# Interface mutations in a minibinder against a cis-CaaD-like tautomerase domain

The target was a tautomerase cis-CaaD-like domain-containing protein from Pseudomonadota.

Target sequence: MPTYVVTAAAGRLSQLQKAAIAETITRIHNQVTAAPTYFAQVIFKAIAPDDWFMGGAPLGHESLFVHGHIRAGRSAVDRKKLVTQLASELAKAASMETRSIWVYIAELPSRAMIEFGHVLPEPGDEPAWTDSLPAEDRSWMQKIGKRS

Starting binder sequence: VLSAEFGRAQSKILRDYLHEYKDNEDKYSKAERKKMRREMKDFVRMLLKQGVTLDDELLAVRNL

This is the structural model for those sequences.
Amino acid sequence: MPTYVVTAAAGRLSQLQKAAIAETITRIHNQVTAAPTYFAQVIFKAIAPDDWFMGGAPLGHESLFVHGHIRAGRSAVDRKKLVTQLASELAKAASMETRSIWVYIAELPSRAMIEFGHVLPEPGDEPAWTDSLPAEDRSWMQKIGKRS
Amino acid sequence: VLSAEFGRAQSKILRDYLHEYKDNEDKYSKAERKKMRREMKDFVRMLLKQGVTLDDELLAVRNL
């Protein structure tokens, strides 16, 4: 049940690279947290090169900033695994040096998150929560998860 | 960090994009199709640098 925003310089990422990055984020998040894949949202934002600074100077090299919002309740081990695996695989998917990859994960209480029109369950309560949804909403979510 | 899982996942993404390119010629302009070919060629180069084994269909992307 995460949302990740991926920021890169306008024109830096191809559509194929965006697909690869979205798949990588979705897969790693599922593997580390066991969250269902149809809940992983990935949004790409382009930034003008002249709008990016580091150390008070214009960014002199390429960069990828990944900002994830996840449900609270994950262990410190899982959070560290998430950031380290994302940084490593996203460097490859984006064809960048690992030093160019920034990964920030912010945690939110599940009650502070709405997805598909419904307040999110606590981690582990997904089956009961899914069964309590209106049938139309459950069917919509299942179609997204079934990728053709 | 690189596993067979990485190679399999990324190869599937490339293959789906290749099939979209081949099967939907009328959907894309000439300029868009040229950009798609460049993107796929660059992606193949990345996968080969990462040690991913590609089948003949994906290797043939280099000749598009």

All structures and effects on binding were computed, and none has been tested by experiment.

## Contacts with the target stretch from S14 to E23

The first candidate, E39Q+F43Y, altered the binder's second helix, where E39 lay against target S14 and F43 against target L16 and A20. Predicted affinity fell sharply. No reliable bound arrangement emerged, and the effect of removing a charge could not be separated from that of adding a hydroxyl at a nonpolar contact.

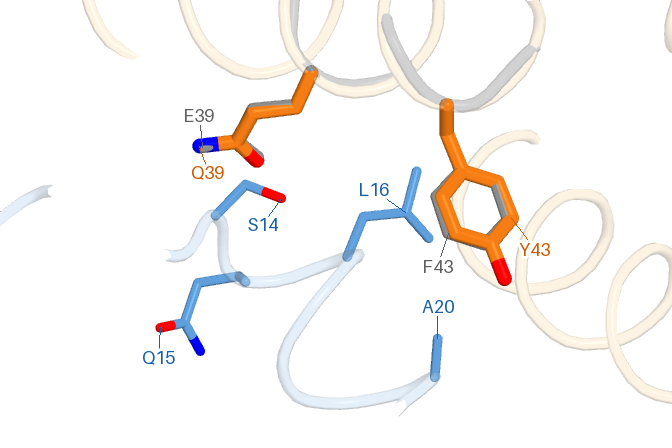
E39Q+F43Y superimposed on the earlier pose near target S14, L16 and A20, with old side chains in gray, new ones in orange and target residues in blue. Throughout, dashed lines are the polar contacts of just the one model drawn; the discussion ignores those that don't recur across predictions.

I13Y replaced an isoleucine in the binder's first helix that touched target A19 and E23. The calculation strongly disfavored it relative to the starting design. The binder could not be placed with confidence, possibly because the aromatic ring was too large to fit against the target helix.

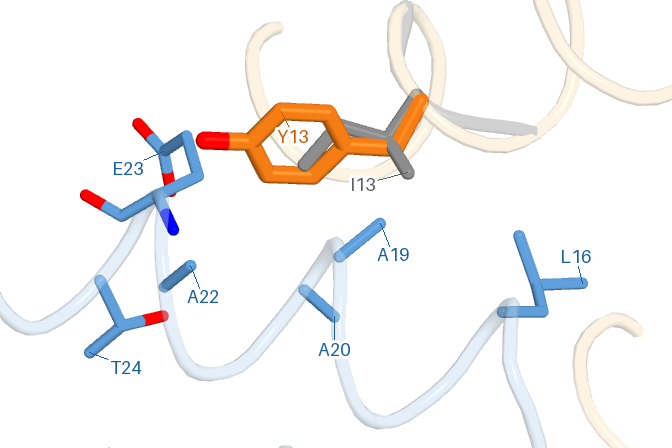
I13Y overlaid on the earlier pose, beside target A19, A20 and E23.

E39K reversed the charge of the binder residue next to target S14. It was predicted to be highly deleterious. Without a dependable model of the complex, no particular contact could be blamed.

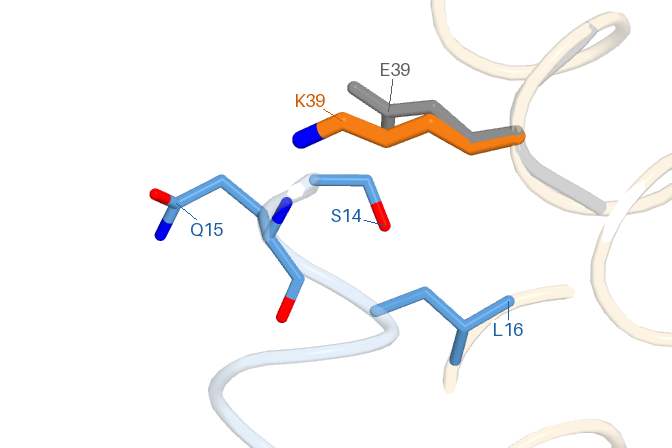
E39K superimposed on the earlier pose, with target S14, Q15 and L16.

E39R put arginine in place of the same glutamate beside target S14. Predicted affinity dropped steeply, and the binding mode was again uncertain. Together, the lysine and arginine results suggested that this position needed its acidic group or tolerated long cationic side chains poorly.

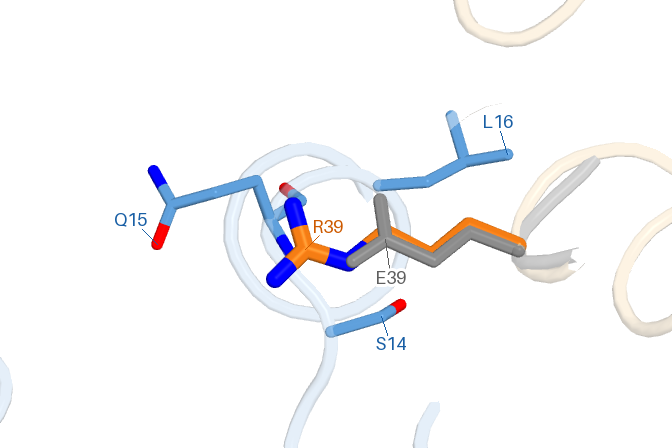
E39R overlaid on the earlier pose, near target S14, Q15 and L16.

## The face of the binder's first helix

F6A removed a binder ring that only grazed target R27, E89 and K92. The mutation was computed to be highly favorable and was carried forward in the best design so far. A6 remained in marginal contact with target R27 and E89, while the backbone of binder V1 gained a hydrogen bond to target K92. The ring had probably contributed little while keeping the start of the helix from settling onto the target.

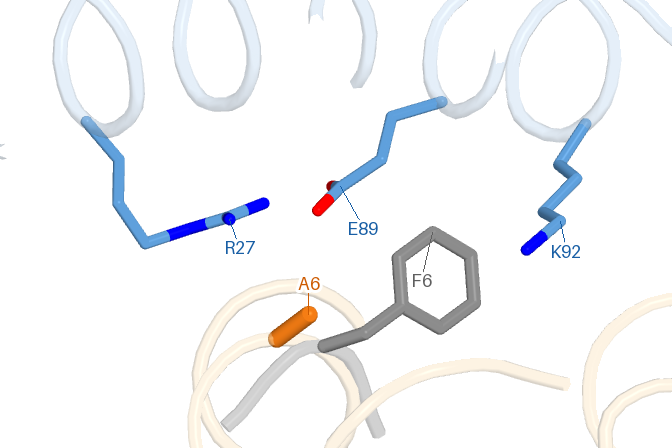
F6A with target R27, E89 and K92.

On the F6A background, E5N+I13M changed binder E5, which rested on target R27 and hydrogen-bonded to Q31, and binder I13, which contacted target A19, A20 and E23. The pair was strongly disfavored by the calculation. The shorter N5 found no stable partner, M13 kept only target A19 and E23, and binder Q10 lost its hydrogen bond to the target A20 backbone. Lost reach at position 5, altered shape at position 13, or both could have been responsible.

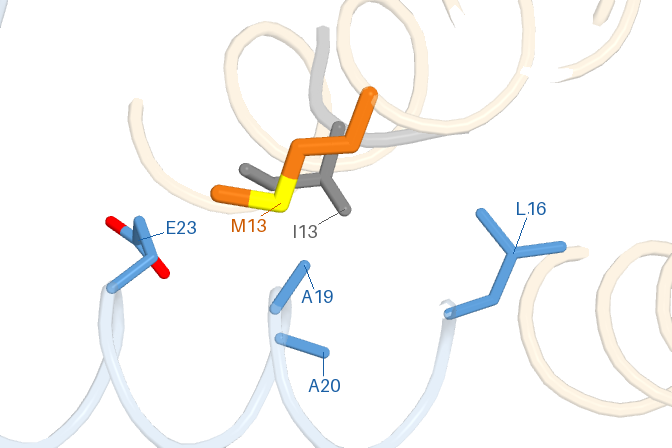
I13M with target L16, A19, A20 and E23.

A6Y+Y17R replaced the binder alanine at the fringe of target R27 and E89, along with the tyrosine lying on target Q15 and L16. Predicted affinity fell far below that of the best design so far. No trustworthy pose was obtained. Restoring a ring at position 6 may have undone the benefit of F6A, although the arginine could also have contributed.

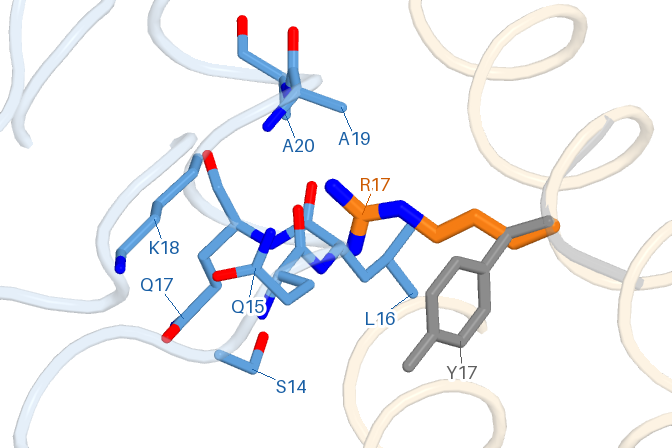
Y17R superimposed on the earlier pose, along target residues S14 to A20.

Q10N+Y17S shortened two binder side chains. Q10 had packed against target A20 and hydrogen-bonded to its backbone and to target E23 and T24, while Y17 had covered target Q15 and L16. The combination was predicted to be neutral and was not retained. N10 only brushed target A20 and E23, and S17 still met target L16. Binder M40 gained contact with target L16 as binder I13 lost target E23. The glutamine's hydrogen bonds thus appeared dispensable here, perhaps because repacking compensated for them.

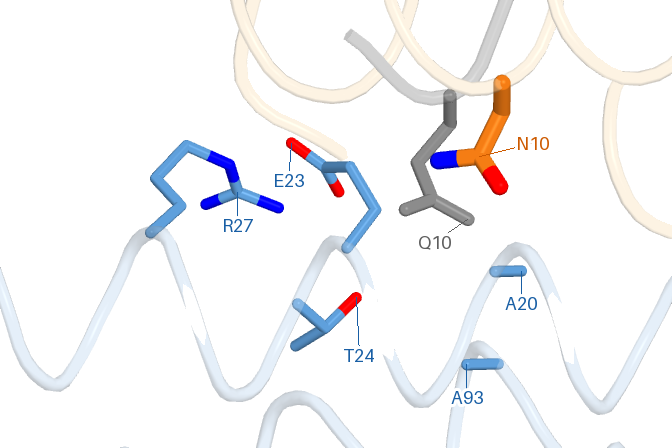
Q10N near target A20, E23 and T24.

L2K+Q10I exchanged the binder's loop leucine, which lay against target E89 and K92, and the glutamine bonded to target A20, E23 and T24. It was computed to be very unfavorable. K2 made no lasting contact, and I10 touched only target A20. Binder V1 lost its bond to target K92, and binder E5 left target R27 and Q31. Binder L14 and M40 gained packing on target L16, and binder Q50 bonded to the target K92 backbone, but these gains apparently did not offset the loosened N-terminus and lost polar contacts.

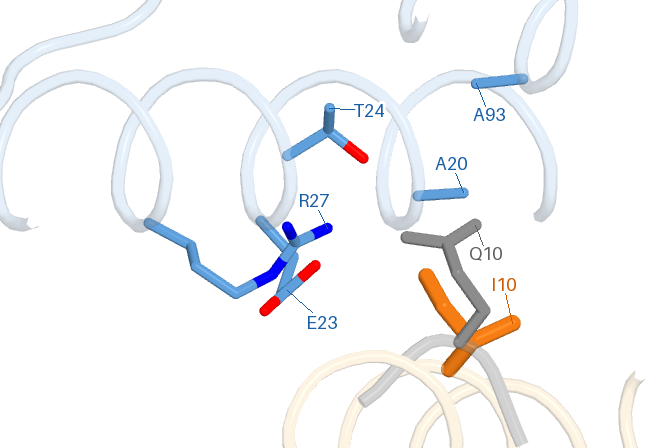
Q10I beside target A20, E23, T24 and A93.

Y17T changed only the binder tyrosine over target Q15 and L16. Predicted affinity fell markedly. T17 and binder M40 both contacted target L16, but binder L2 lost target K92 and binder I13 lost target A20. Because serine had been tolerated alongside Q10N, loss of the ring was an incomplete explanation; the β-branched threonine may have disturbed the helix or its seating.

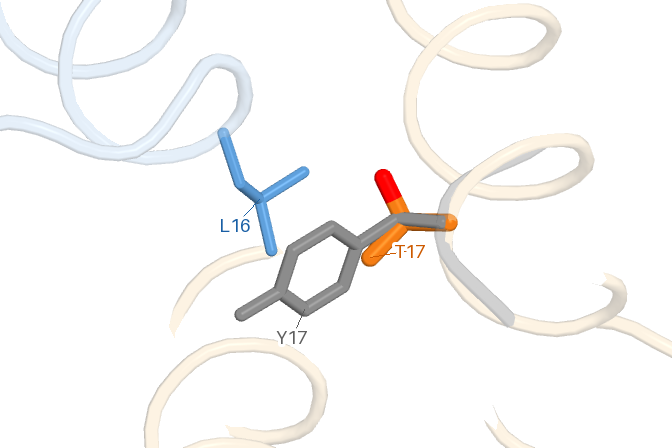
Y17T beside target L16, with the earlier binder superimposed on the new pose.

A6E introduced an acid where the binder alanine had skimmed target R27 and E89. The calculation heavily disfavored it. E6 packed against target R27 and formed a salt bridge with it, but also approached the negative charge of target E89, and binder Q10 lost its bond to the target A20 backbone. Repulsion and added bulk probably outweighed the ion pair.

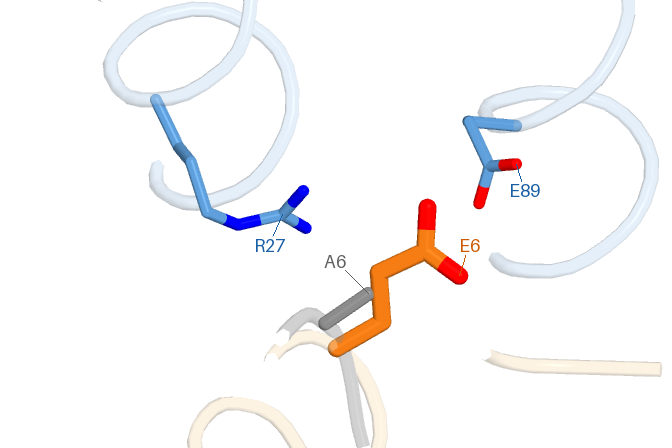
A6E with target R27 and E89.

L2R substituted arginine for the binder leucine resting on target E89 and K92. It was predicted to be deleterious. R2 formed a salt bridge with target E89 and still touched K92, but the bond from binder V1 to target K92 disappeared, as did the contact of binder I13 with target A20. The new ion pair seemed to come at the expense of the wider fit.

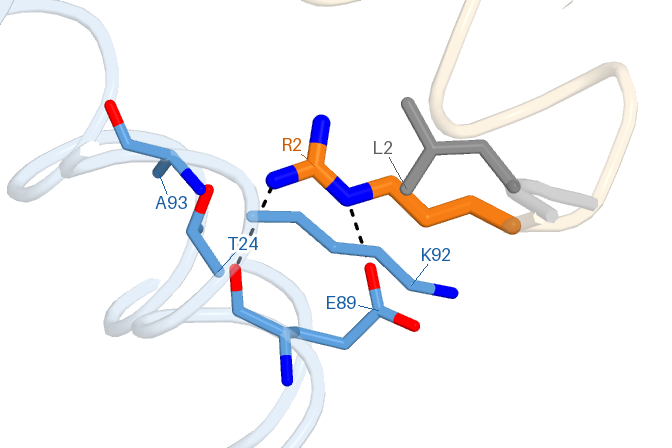
L2R near target E89, K92 and A93.

A9I enlarged the binder alanine facing target E23. Predicted affinity fell. I9 reached no additional partner, while binder E5 lost its packing on target R27 and binder I13 lost target A20. The bulkier side chain may have wedged the helices apart.

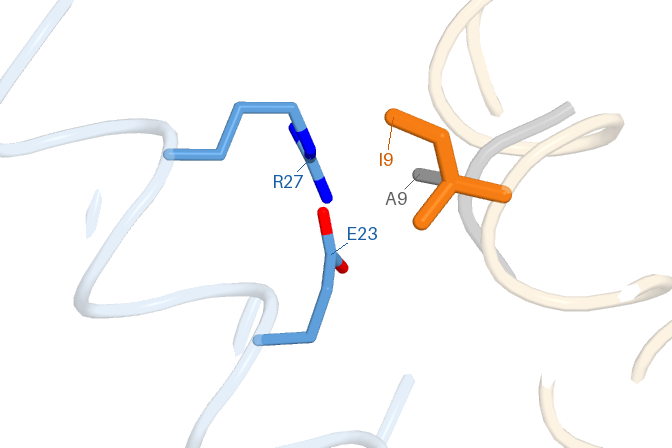
A9I with target E23 and R27.

## The surface spanning target A20 and K92

F43N+M46Q made two residues of the binder's second helix polar: F43, which covered target L16 and A20, and M46, which lay on target K92. The candidate was computed to be highly unfavorable. N43 kept only target L16, and Q46 shifted to target S95. Target A20 lost its backbone bond to binder Q10 and its contact with binder I13, and binder Q50 parted from target K92. Reduced hydrophobic packing plausibly unsettled both helices, though neither mutation was examined alone.

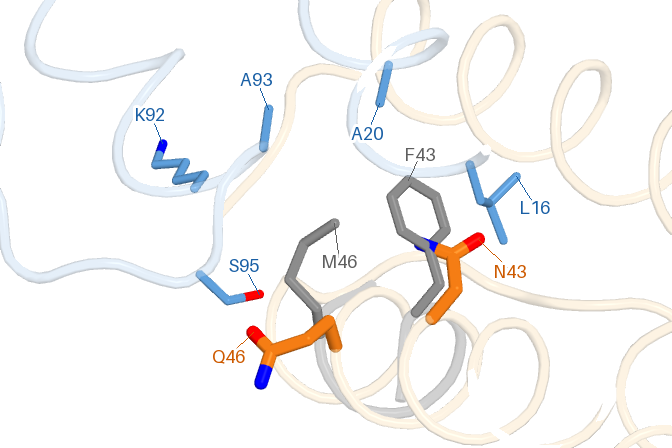
F43N+M46Q with target L16, A20, K92 and S95.

L2V+I13K shortened the binder leucine on target E89 and K92 and put a charge in place of the isoleucine on target A19, A20 and E23. A large fall in affinity was predicted. The complex could not be modeled reliably. Burying a lysine near the target alanines may have been costly despite the adjacent glutamate, and valine may have lacked the reach of leucine.

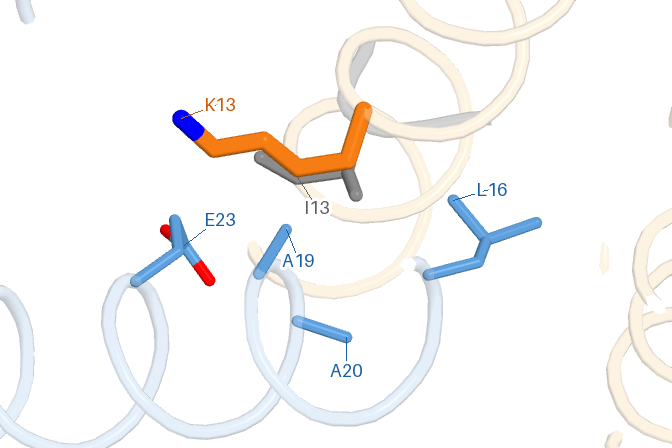
I13K near target A19, A20 and E23.

Q10Y+Q50H placed rings at binder Q10, the hydrogen-bonding partner of target A20, E23 and T24, and at binder Q50, which touched target K92. Predicted affinity rose, and this candidate, still carrying F6A, became the best design so far. Y10 kept a hydrogen bond to target T24 and packed against both A20 and A93, while H50 stayed on target K92. Binder L14 and M40 also gained contact with target L16. A tyrosine bridging two target helices offered a plausible explanation, but its share could not be distinguished from that of the histidine.

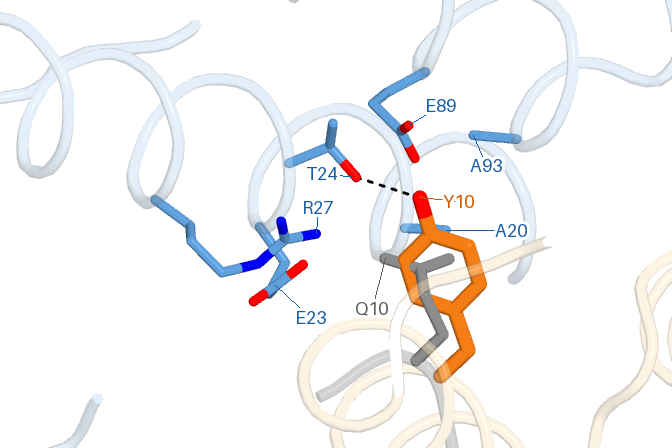
Q10Y among target A20, E23, T24 and A93.

In this new background, A6T replaced a binder alanine that only just reached target R27. The mutation was predicted to be neutral, and alanine was kept. T6 lay against target R27 and hydrogen-bonded to it. The site appeared to accept a small uncharged residue, with the new bond perhaps offset by desolvation or threonine's lower helix propensity.

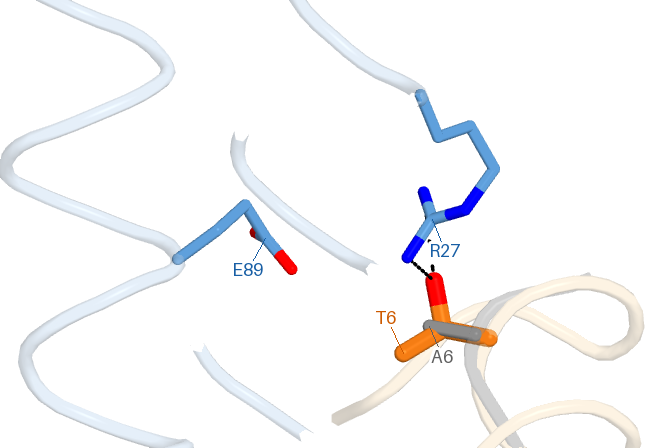
A6T beside target R27 and E89.

L2Q+M46V changed two binder residues that both leaned on target K92. It was strongly disfavored by the calculation. Q2 made only glancing contact with target E89, as did V46 with target K92 and S95. Binder V1 lost its bond to target K92, and binder Y10 lost target A93. The result suggested that the aliphatic stem of target K92 was best met by nonpolar side chains of sufficient length.

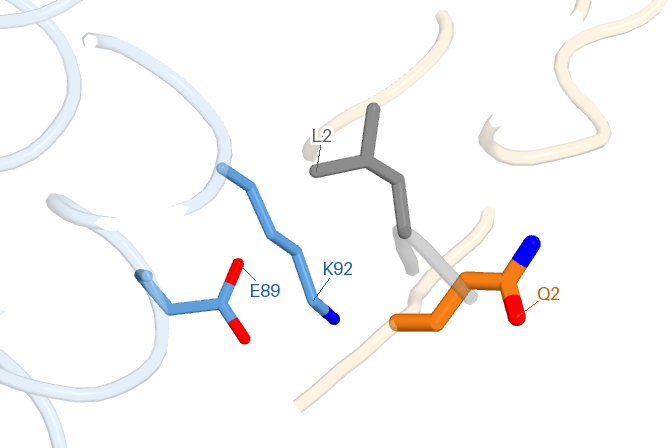
L2Q with target E89 and K92.

## The interface as a whole

The best design overall was F6A+Q10Y+Q50H. Its predicted affinity was far above that of the starting design, and its interface was modeled with confidence.

Final binder sequence: VLSAEAGRAYSKILRDYLHEYKDNEDKYSKAERKKMRREMKDFVRMLLKHGVTLDDELLAVRNL

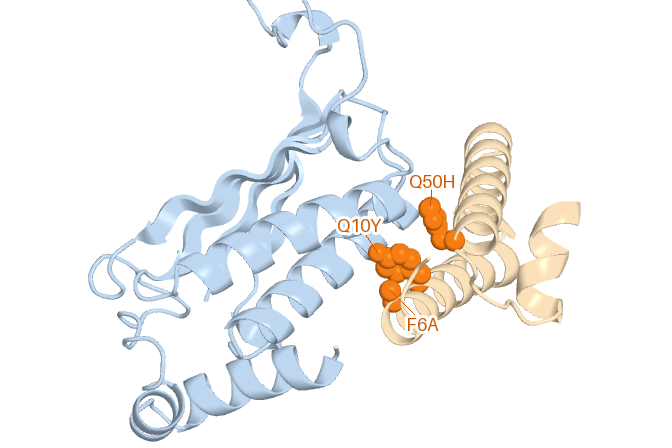
The final complex, with the target in pale blue, the binder in pale orange and the side chains changed from the start as orange spheres.

The predictions favored a binder that covered target L16, A19, A20, A93 and the stem of K92 with largely nonpolar side chains. Binder I13 and F43 lay over target A20, binder L14, Y17, M40 and F43 surrounded target L16, and binder L2, M46 and H50 met target K92. Tyrosine at binder position 10, introduced together with H50, linked target A20 and A93 while bonding to T24. At the edges, the favored designs kept binder E39 beside target S14, binder E5 on target R27 and Q31, and the backbone bond from binder V1 to target K92. The preferences at positions 5, 10, 43, 46 and 50 rested on paired mutations and were less certain.

The calculations also favored small, uncharged binder residues facing target E23 and R27: alanine at position 9, and alanine or threonine at position 6. They argued against a ring or glutamate at position 6, tyrosine at 13, threonine at 17, and positive charge at 2 or 39. New salt bridges to target R27 or E89 came with lower predicted affinity, so preserving the close fit of the helices appeared to matter more than pairing each target charge.